# Substitutions in a nanobody against ribosomal protein bS6

The target was small ribosomal subunit protein bS6 from Leptospira biflexa serovar Patoc.

Target sequence: MRNYEITNILREGNVEETKSAVKELLSKYNFTIQGEEDWGSKRLWHPVGQDEQGHFTLIKCSGSPTEVAKIEHEFKLNVNILKTLVIRANG

Starting nanobody, numbered sequentially along the chain: EVQLVESGGGLVQPGGSLTLSCAASGFTVRRALMAWYRQAPGKKRELVAYIIGDDYTDYMKSVKGRFTISRDNAKNSVYLQMNSLRAEDTAVYYCAAFDFRTGRDYWGQGTLVTVSS

Backbone model:
């Protein structure tokens, strides 16, 4: 079990639905959500396709390192998730 | 107060190498997106490379394979190793930080890189 900080940059317009999908996928792979922060819409440092802004969210969670690649793969399949950044925490 | 201090620019021949350094104070580089931008005279400032998270990196196409961005969290610093330099790499290079927690952007003053025969 390791602690993670997962930053998702979401496409505008479907934020709440996409947040729910993220949490469902984390639960599916036995990640325990410990906290959630909504950082709002921000201009991207580089456009993603036609998107010049994204909605930034942070989830603090714990789970097995062997499942991280699976959740990353699932997030890439969702067209409303522009970018996912997974950082392993020391706690 | 936040400060980004760049160094390592200079004059170099085509095919040569340079290492740019960016020392940060007033925030933690691990928690920010750290980037190198460049601007040649008369051109738009363009993103060269960035590093974020657990060493996730990406590069503009024309520098991929020649430039390497890296980060030293203990020294709170970011580097750009530039190899196989070309005349079109001539520009002022800027270190930038995008702190998602505060929503603030920070920029260094720039360091000039000149690639000339």
């Amino acid at each position: 079990m390791r602690n993670y900080e997962i930053t998702n940059i979401l496409r505008e317009g479907n934020v709440e639905e996409t947040k729910s999908a993220v949490k469902e996928l984390l639960s599916k792979y036995n990640f325990t959500i410990q906290g959630e922060e909504d950082w709002g819409s921000k201009r991207l440092w580089h456009p993603v396709g036609q998107d010049e802004q994204g909605h930034f969210t942070l989830i603090k969670c714990s789970g097995s390192p062997t499942e991280v690649a699976k959740i990353e793969h699932e997030f890439k399949l969702n067209v409303n998730i522009l970018k996912t950044l997974v950082i392993r925490a020391n706690g | 107060e936040v400060q980004l201090v760049e160094s390592g620019g200079g004059l170099v021949q085509p095919g040569g190498s340079l290492t740019l350094s960016c020392a940060a104070s007033g925030f933690t580089v691990r928690r920010a997106l750290m980037a190198w931008y460049r601007q040649a005279p008369g051109k738009k400032r363009e993103l060269v490379a960035y590093i974020i998270g657990d060493d996730y990196t990406d590069y503009m196409k024309s520098v991929k394979g020649r430039f390497t961005i890296s980060r030293d969290n203990a020294k709170n610093s970011v580097y750009l190793q530039m190899n196989s330099l070309r005349a079109e790499d001539t520009a002022v290079y800027y270190c930038a930080a995008f702190d998602f927690r505060t929503g603030r952007d920070y920029w260094g003053q720039g360091t000039l890189v000149t690639v000339s025969s």

Every structure and every effect on binding described here was predicted by computation, not measured.

1. The first trial made Phe100Leu in the binder's CDR3. The starting design, which served as the baseline, could not be placed reliably on the target, so Phe100 had no known partners. Predicted binding was reduced. The variant, with a smaller aliphatic side chain in place of the ring, also lacked a dependable pose, leaving no contacts to explain the loss.

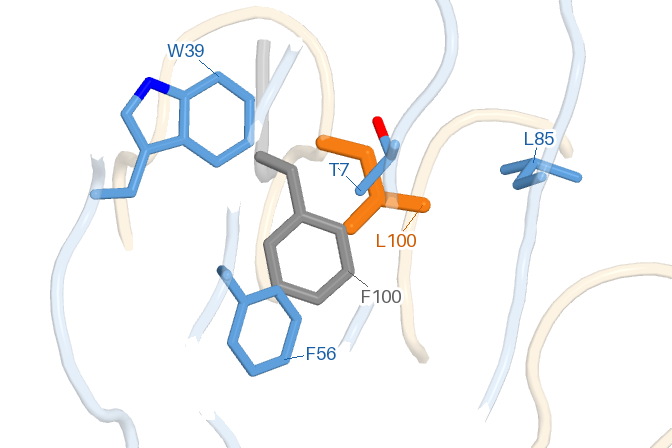
Phe100Leu near target Thr7, Trp39, Phe56 and Leu85, with the old binder laid onto the new pose, the old side chain gray, the new one orange and target residues blue. Each close-up shows one of several predicted models, with close polar atoms joined by dashes; the text counts only contacts that most of the models share.

2. Asp54Glu lengthened an acidic CDR2 side chain whose contacts were likewise unknown. The substitution was predicted to impair binding. It preserved the negative charge, and without a reliable pose the cost of the extra methylene could not be explained.

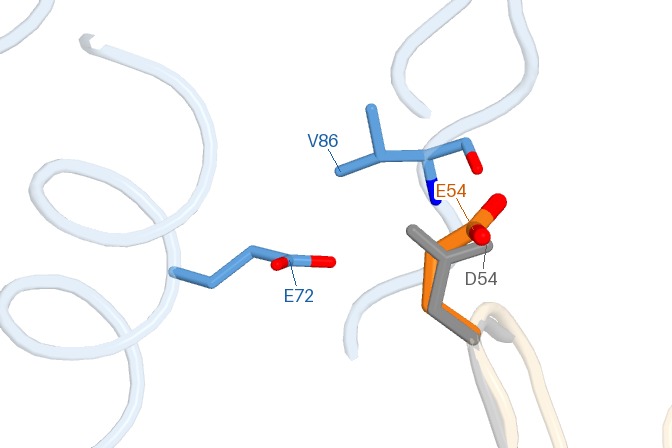
Asp54Glu with target Glu72 and Val86, the old binder overlaid on the new pose.

3. Tyr50Leu and Ile52Met replaced an aromatic and a branched side chain in CDR2, neither with assignable partners. Together they reduced predicted binding. The placement remained uncertain, and the effects of the two could not be separated.

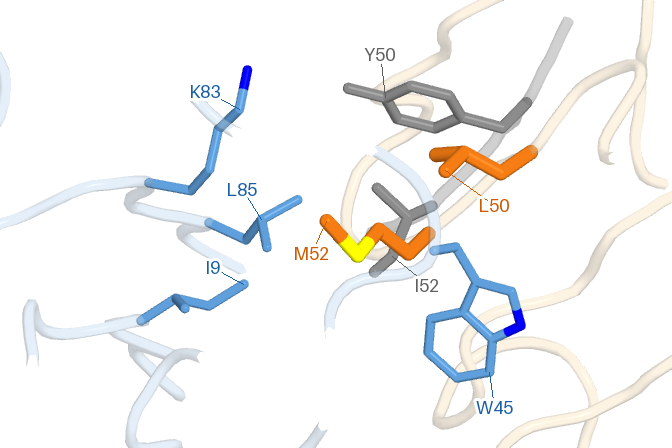
Tyr50Leu and Ile52Met with target Ile9, Trp45, Lys83 and Leu85.

4. Phe98Val exchanged a CDR3 ring, also without known contacts, for a small branched side chain. Predicted binding fell. No trustworthy pose emerged to suggest why, and the starting design remained the baseline.

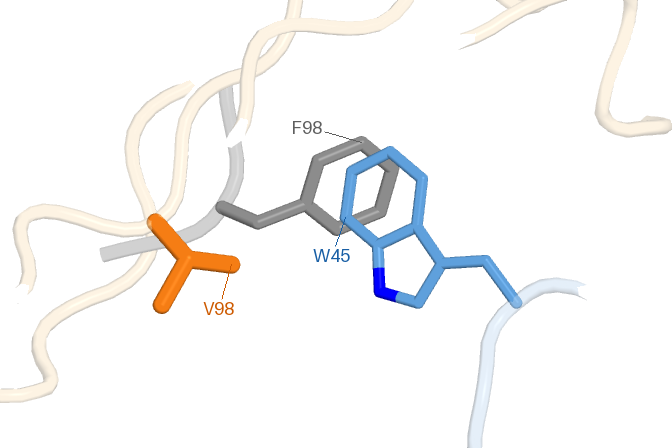
Phe98Val with target Trp45.

5. Tyr56Asp in CDR2 was combined with Gly103Trp in CDR3, where neither old residue had defined contacts. Predicted binding was greatly improved, and this design became the baseline. A credible pose appeared, in which Asp56 formed a salt bridge with target Lys83. Trp103 lay against target Lys42, Leu44, Trp45 and Phe56 and hydrogen-bonded to the backbone of target Arg43. The charge pair and the broad indole ring probably helped anchor the binder, though neither was tested alone.

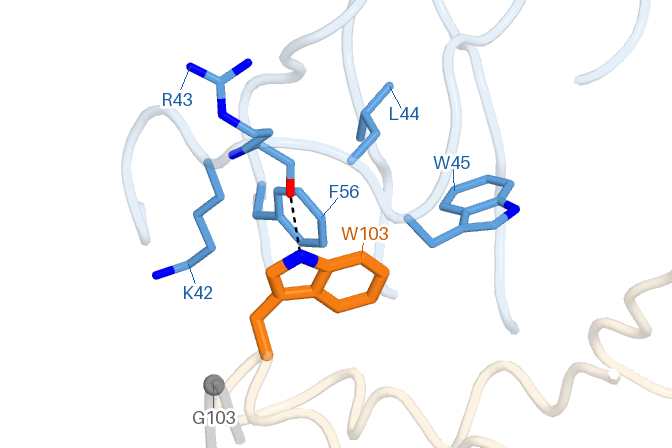
Gly103Trp with target Lys42, Arg43, Leu44, Trp45 and Phe56, the old binder overlaid on the new pose.

6. Phe98Val was tried on the new baseline, where Phe98 rested against target Trp45. It was predicted to impair binding. Val98 made no lasting contact with the target. The binder's Ile52 picked up target Trp45, but its Tyr37 lost a hydrogen bond to that residue's backbone, and its Tyr50 let go of target Lys83. Valine was probably too short to replace the ring.

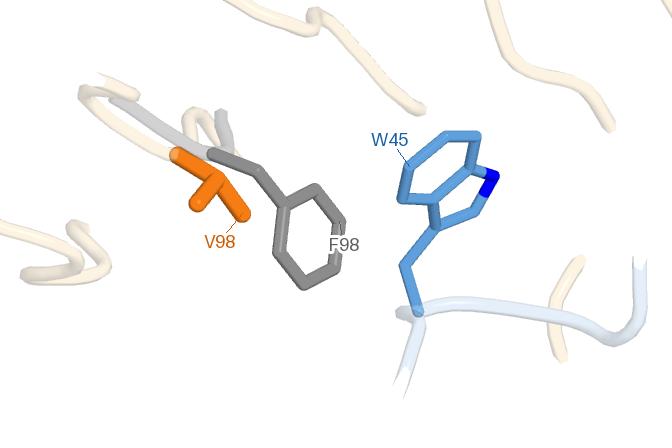
Phe98Val with target Trp45.

7. Phe98Tyr and Phe100Leu changed two CDR3 rings, the first touching target Trp45 and the second target Thr7, Ile9 and Leu85. Predicted binding was reduced, so the baseline stood. Tyr98 still met target Trp45, while Leu100 kept target Thr7 and Leu85 but lost Ile9. The thinner hydrophobic packing may have outweighed a new salt bridge between binder Arg101 and target Glu37.

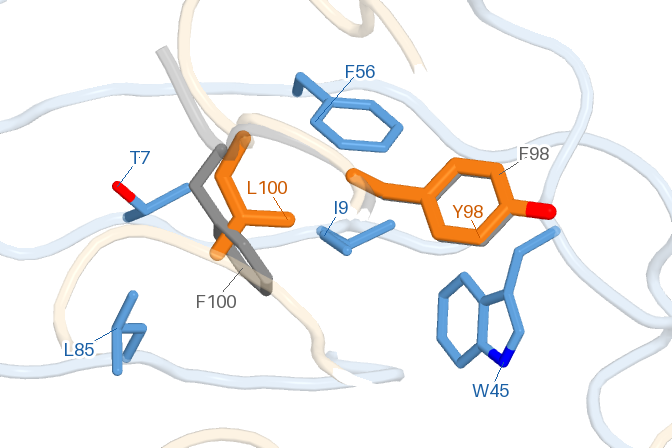
Phe98Tyr and Phe100Leu with target Thr7, Ile9, Trp45, Phe56 and Leu85.

8. This trial combined Phe98Tyr and Phe100Leu with the reversions Asp56Tyr and Trp103Gly. The two phenylalanines had the baseline contacts given above, Asp56 paired with target Lys83, and Trp103 covered target Lys42 to Trp45 and Phe56. Predicted binding improved slightly, and all four substitutions were carried forward. The pose shifted, and Tyr98 took over much of the tryptophan's role, lying against target Leu44, Trp45 and Phe56 and hydrogen-bonding to the backbone of target Arg43. Leu100 met target Trp45 and Phe56, Tyr56 met target Leu85, and Gly103 only grazed target Lys42. The backbones of binder Leu100 and Arg101 hydrogen-bonded to that lysine, and Arg101 paired with target Glu37, although some packing on target Lys83 and Ile87 was lost. Trp103 may have occupied the site that Tyr98 needed, which would explain the contrast with trial 7.

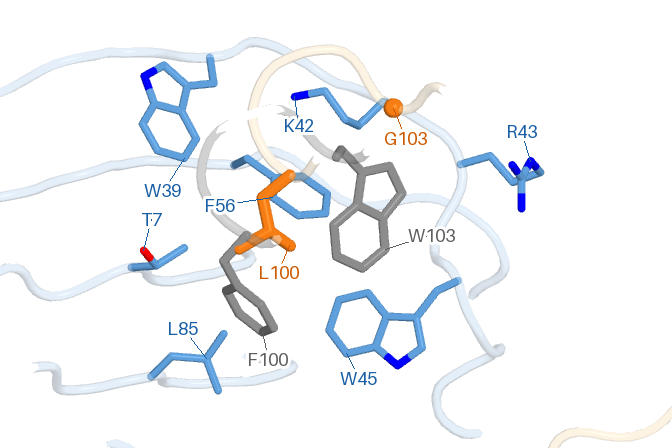
Phe100Leu and Trp103Gly with target Thr7, Trp39, Lys42, Arg43, Trp45, Phe56 and Leu85.

9. Arg30Ser in CDR1 accompanied Tyr98Phe. Arg30 had only brushed target Gly91, whereas Tyr98 held the target's Arg43 backbone and the hydrophobic patch beside it. Predicted binding was sharply reduced, and the binder could no longer be placed reliably. Loss of the tyrosine hydroxyl was the likelier cause: the poorly placed design of trial 1 differed from this baseline only in having phenylalanine at position 98.

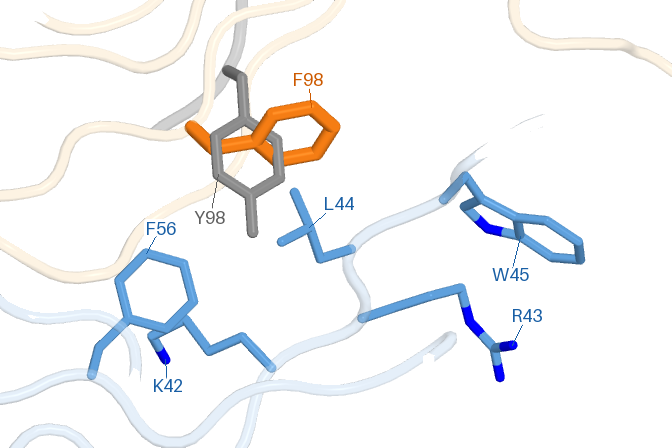
Tyr98Phe with target Lys42, Arg43, Leu44, Trp45 and Phe56.

10. Arg30Ser, Ile52Tyr, Thr57Ile and Gly103Thr were made together. Ile52 had leaned on target Leu85, Arg30 and Gly103 had grazed target Gly91 and Lys42 respectively, and Thr57 had no stable partner. The set was predicted to impair binding. Tyr52 reached target Leu85 and Ile87 and Thr103 met target Lys42, while Ser30 and Ile57 stayed unengaged. However, binder Tyr98 lost target Leu44, and binder Arg101 lost its backbone hydrogen bond and approached the like charge of target Lys60. Disturbing CDR3 probably cost more than the added packing supplied, though no single substitution could be blamed.

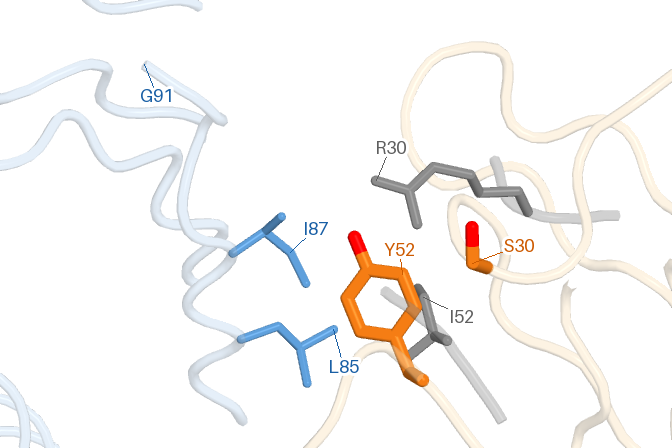
Ile52Tyr and Arg30Ser with target Leu85, Ile87 and Gly91.

11. Tyr98Ile and Arg101Ile altered two CDR3 residues. Tyr98 had engaged target Arg43 to Trp45 and Phe56, and Arg101 had engaged target Glu37, Trp39 and Lys42. Predicted binding dropped steeply, and no dependable pose remained. Isoleucine offers no ring, hydroxyl or charge, so hydrophobicity alone apparently could not replace what this pair provided.

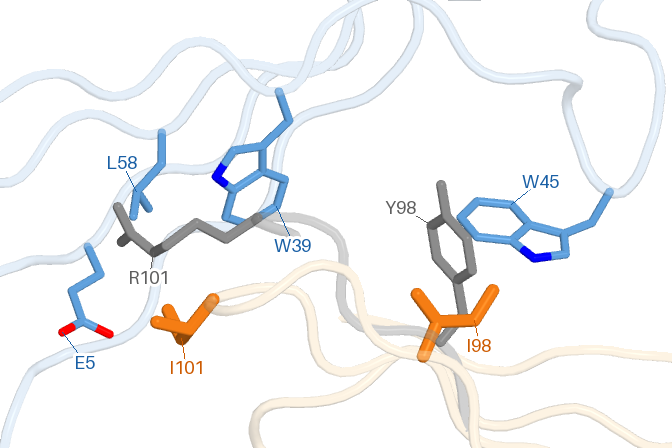
Tyr98Ile and Arg101Ile with target Glu5, Trp39, Trp45 and Leu58, the old binder overlaid on the new pose.

12. Arg30Ser, Arg31Gly, Asp54Glu and Tyr98Phe came next. Tyr98 had the contacts just described, Arg30 skimmed target Gly91, and Arg31 and Asp54 had no persistent partners. The combination was predicted to impair binding severely. The binder adopted another pose, with Phe98 against target Leu82 and Lys83, Ser30 and Gly31 lightly touching the target's Arg43 to His46 stretch, and Glu54 unengaged. The missing hydroxyl may again have released CDR3, although the other substitutions could have contributed.

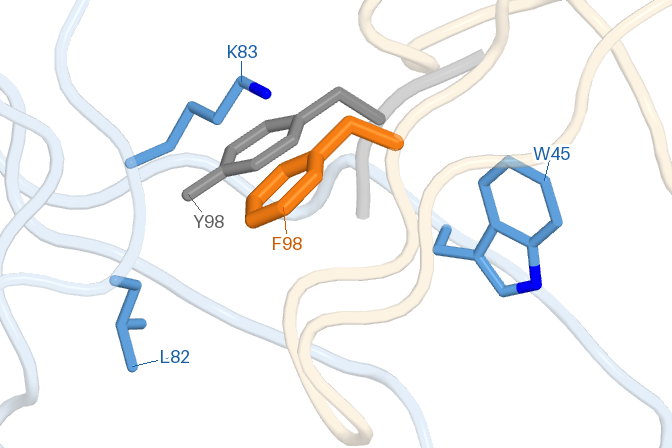
Tyr98Phe with target Trp45, Leu82 and Lys83, the old binder overlaid on the new pose.

13. Asp54Gln put a neutral amide at a CDR2 position with no stable target contact. Predicted binding was slightly improved, and the variant became the baseline. Gln54 found no lasting partner either, but binder Ile52 gained contact with target Trp45. Removing the negative charge, which glutamate had retained in trials 2 and 12, may have helped indirectly, but the contacts did not establish a cause.

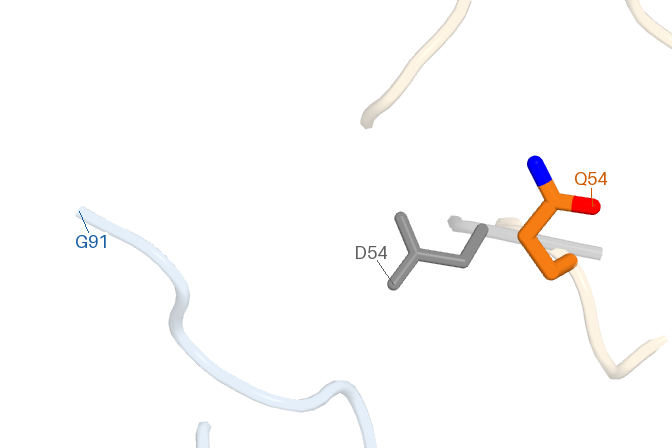
Asp54Gln with target Gly91.

14. Val29Ile and Arg30Ser changed CDR1, where Val29 had no regular partner and Arg30 just reached target Asn90. Predicted binding was essentially unchanged, and the baseline was kept. Neither new residue engaged the target. Binder Ile52 traded target Trp45 for Ile87, binder Asp55 paired with target Arg88, and binder Tyr56 hydrogen-bonded to the target's Thr84 backbone. Meanwhile, binder Arg31 and Tyr50 lost their bonds to target Glu5 and Lys83. These gains and losses seemingly balanced.

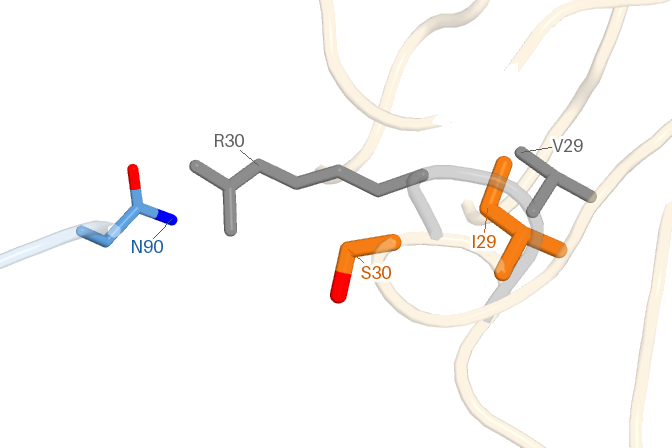
Val29Ile and Arg30Ser with target Asn90.

15. Arg30Ser and Arg31Ser replaced both CDR1 arginines. In the baseline, Arg30 grazed target Asn90 and Arg31 formed a salt bridge with target Glu5. Predicted binding was greatly reduced, and the pose became uncertain. Since Arg30Ser had been tolerated in trial 14, losing Arg31, or both positive charges at once, was the probable cause. The salt bridge alone may not explain it, because it also vanished in that trial.

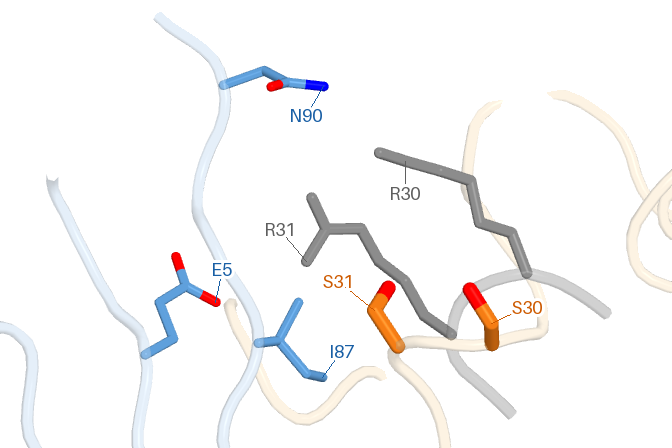
Arg30Ser and Arg31Ser with target Glu5, Ile87 and Asn90.

The best design was that of trial 13, which differed from the start by Asp54Gln, Phe98Tyr and Phe100Leu. Its predicted binding was greatly improved over the start, and its interface was modelled with moderate confidence.

Final sequence: EVQLVESGGGLVQPGGSLTLSCAASGFTVRRALMAWYRQAPGKKRELVAYIIGQDYTDYMKSVKGRFTISRDNAKNSVYLQMNSLRAEDTAVYYCAAYDLRTGRDYWGQGTLVTVSS

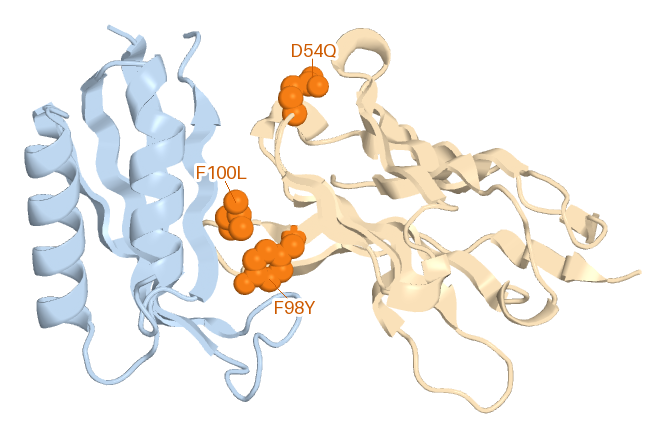
The final complex, with the target pale blue, the binder pale orange and the side chains that differ from the start as orange spheres.

The predictions favored a binder that surrounded target Trp45. Binder Leu33, Tyr50, Ile52, Tyr98 and Leu100 supplied aliphatic and aromatic packing there, while framework Tyr37 hydrogen-bonded to its backbone and framework Leu47 met target His46. The clearest preference was for an aromatic side chain that could both cover target Leu44, Trp45 and Phe56 and hydrogen-bond to the backbone of target Arg43. Binder Tyr98 filled this role, as Trp103 had earlier.

Around that core, the favored design used a tyrosine at position 56 to lie against target Leu85 and Val86 and hydrogen-bond to target Glu72. It also matched charges, pairing binder Arg31 with target Glu5 and binder Asp105 with target Arg43. Binder Arg101 engaged target Trp39 and Lys42, and neutral glutamine was mildly preferred at position 54.

With glycine at binder position 103, the predictions argued against giving up the tyrosine at 98. They also disfavored valine at 98, removal of both CDR1 arginines, and the combinations that replaced binder Tyr50, Ile52 or Arg101.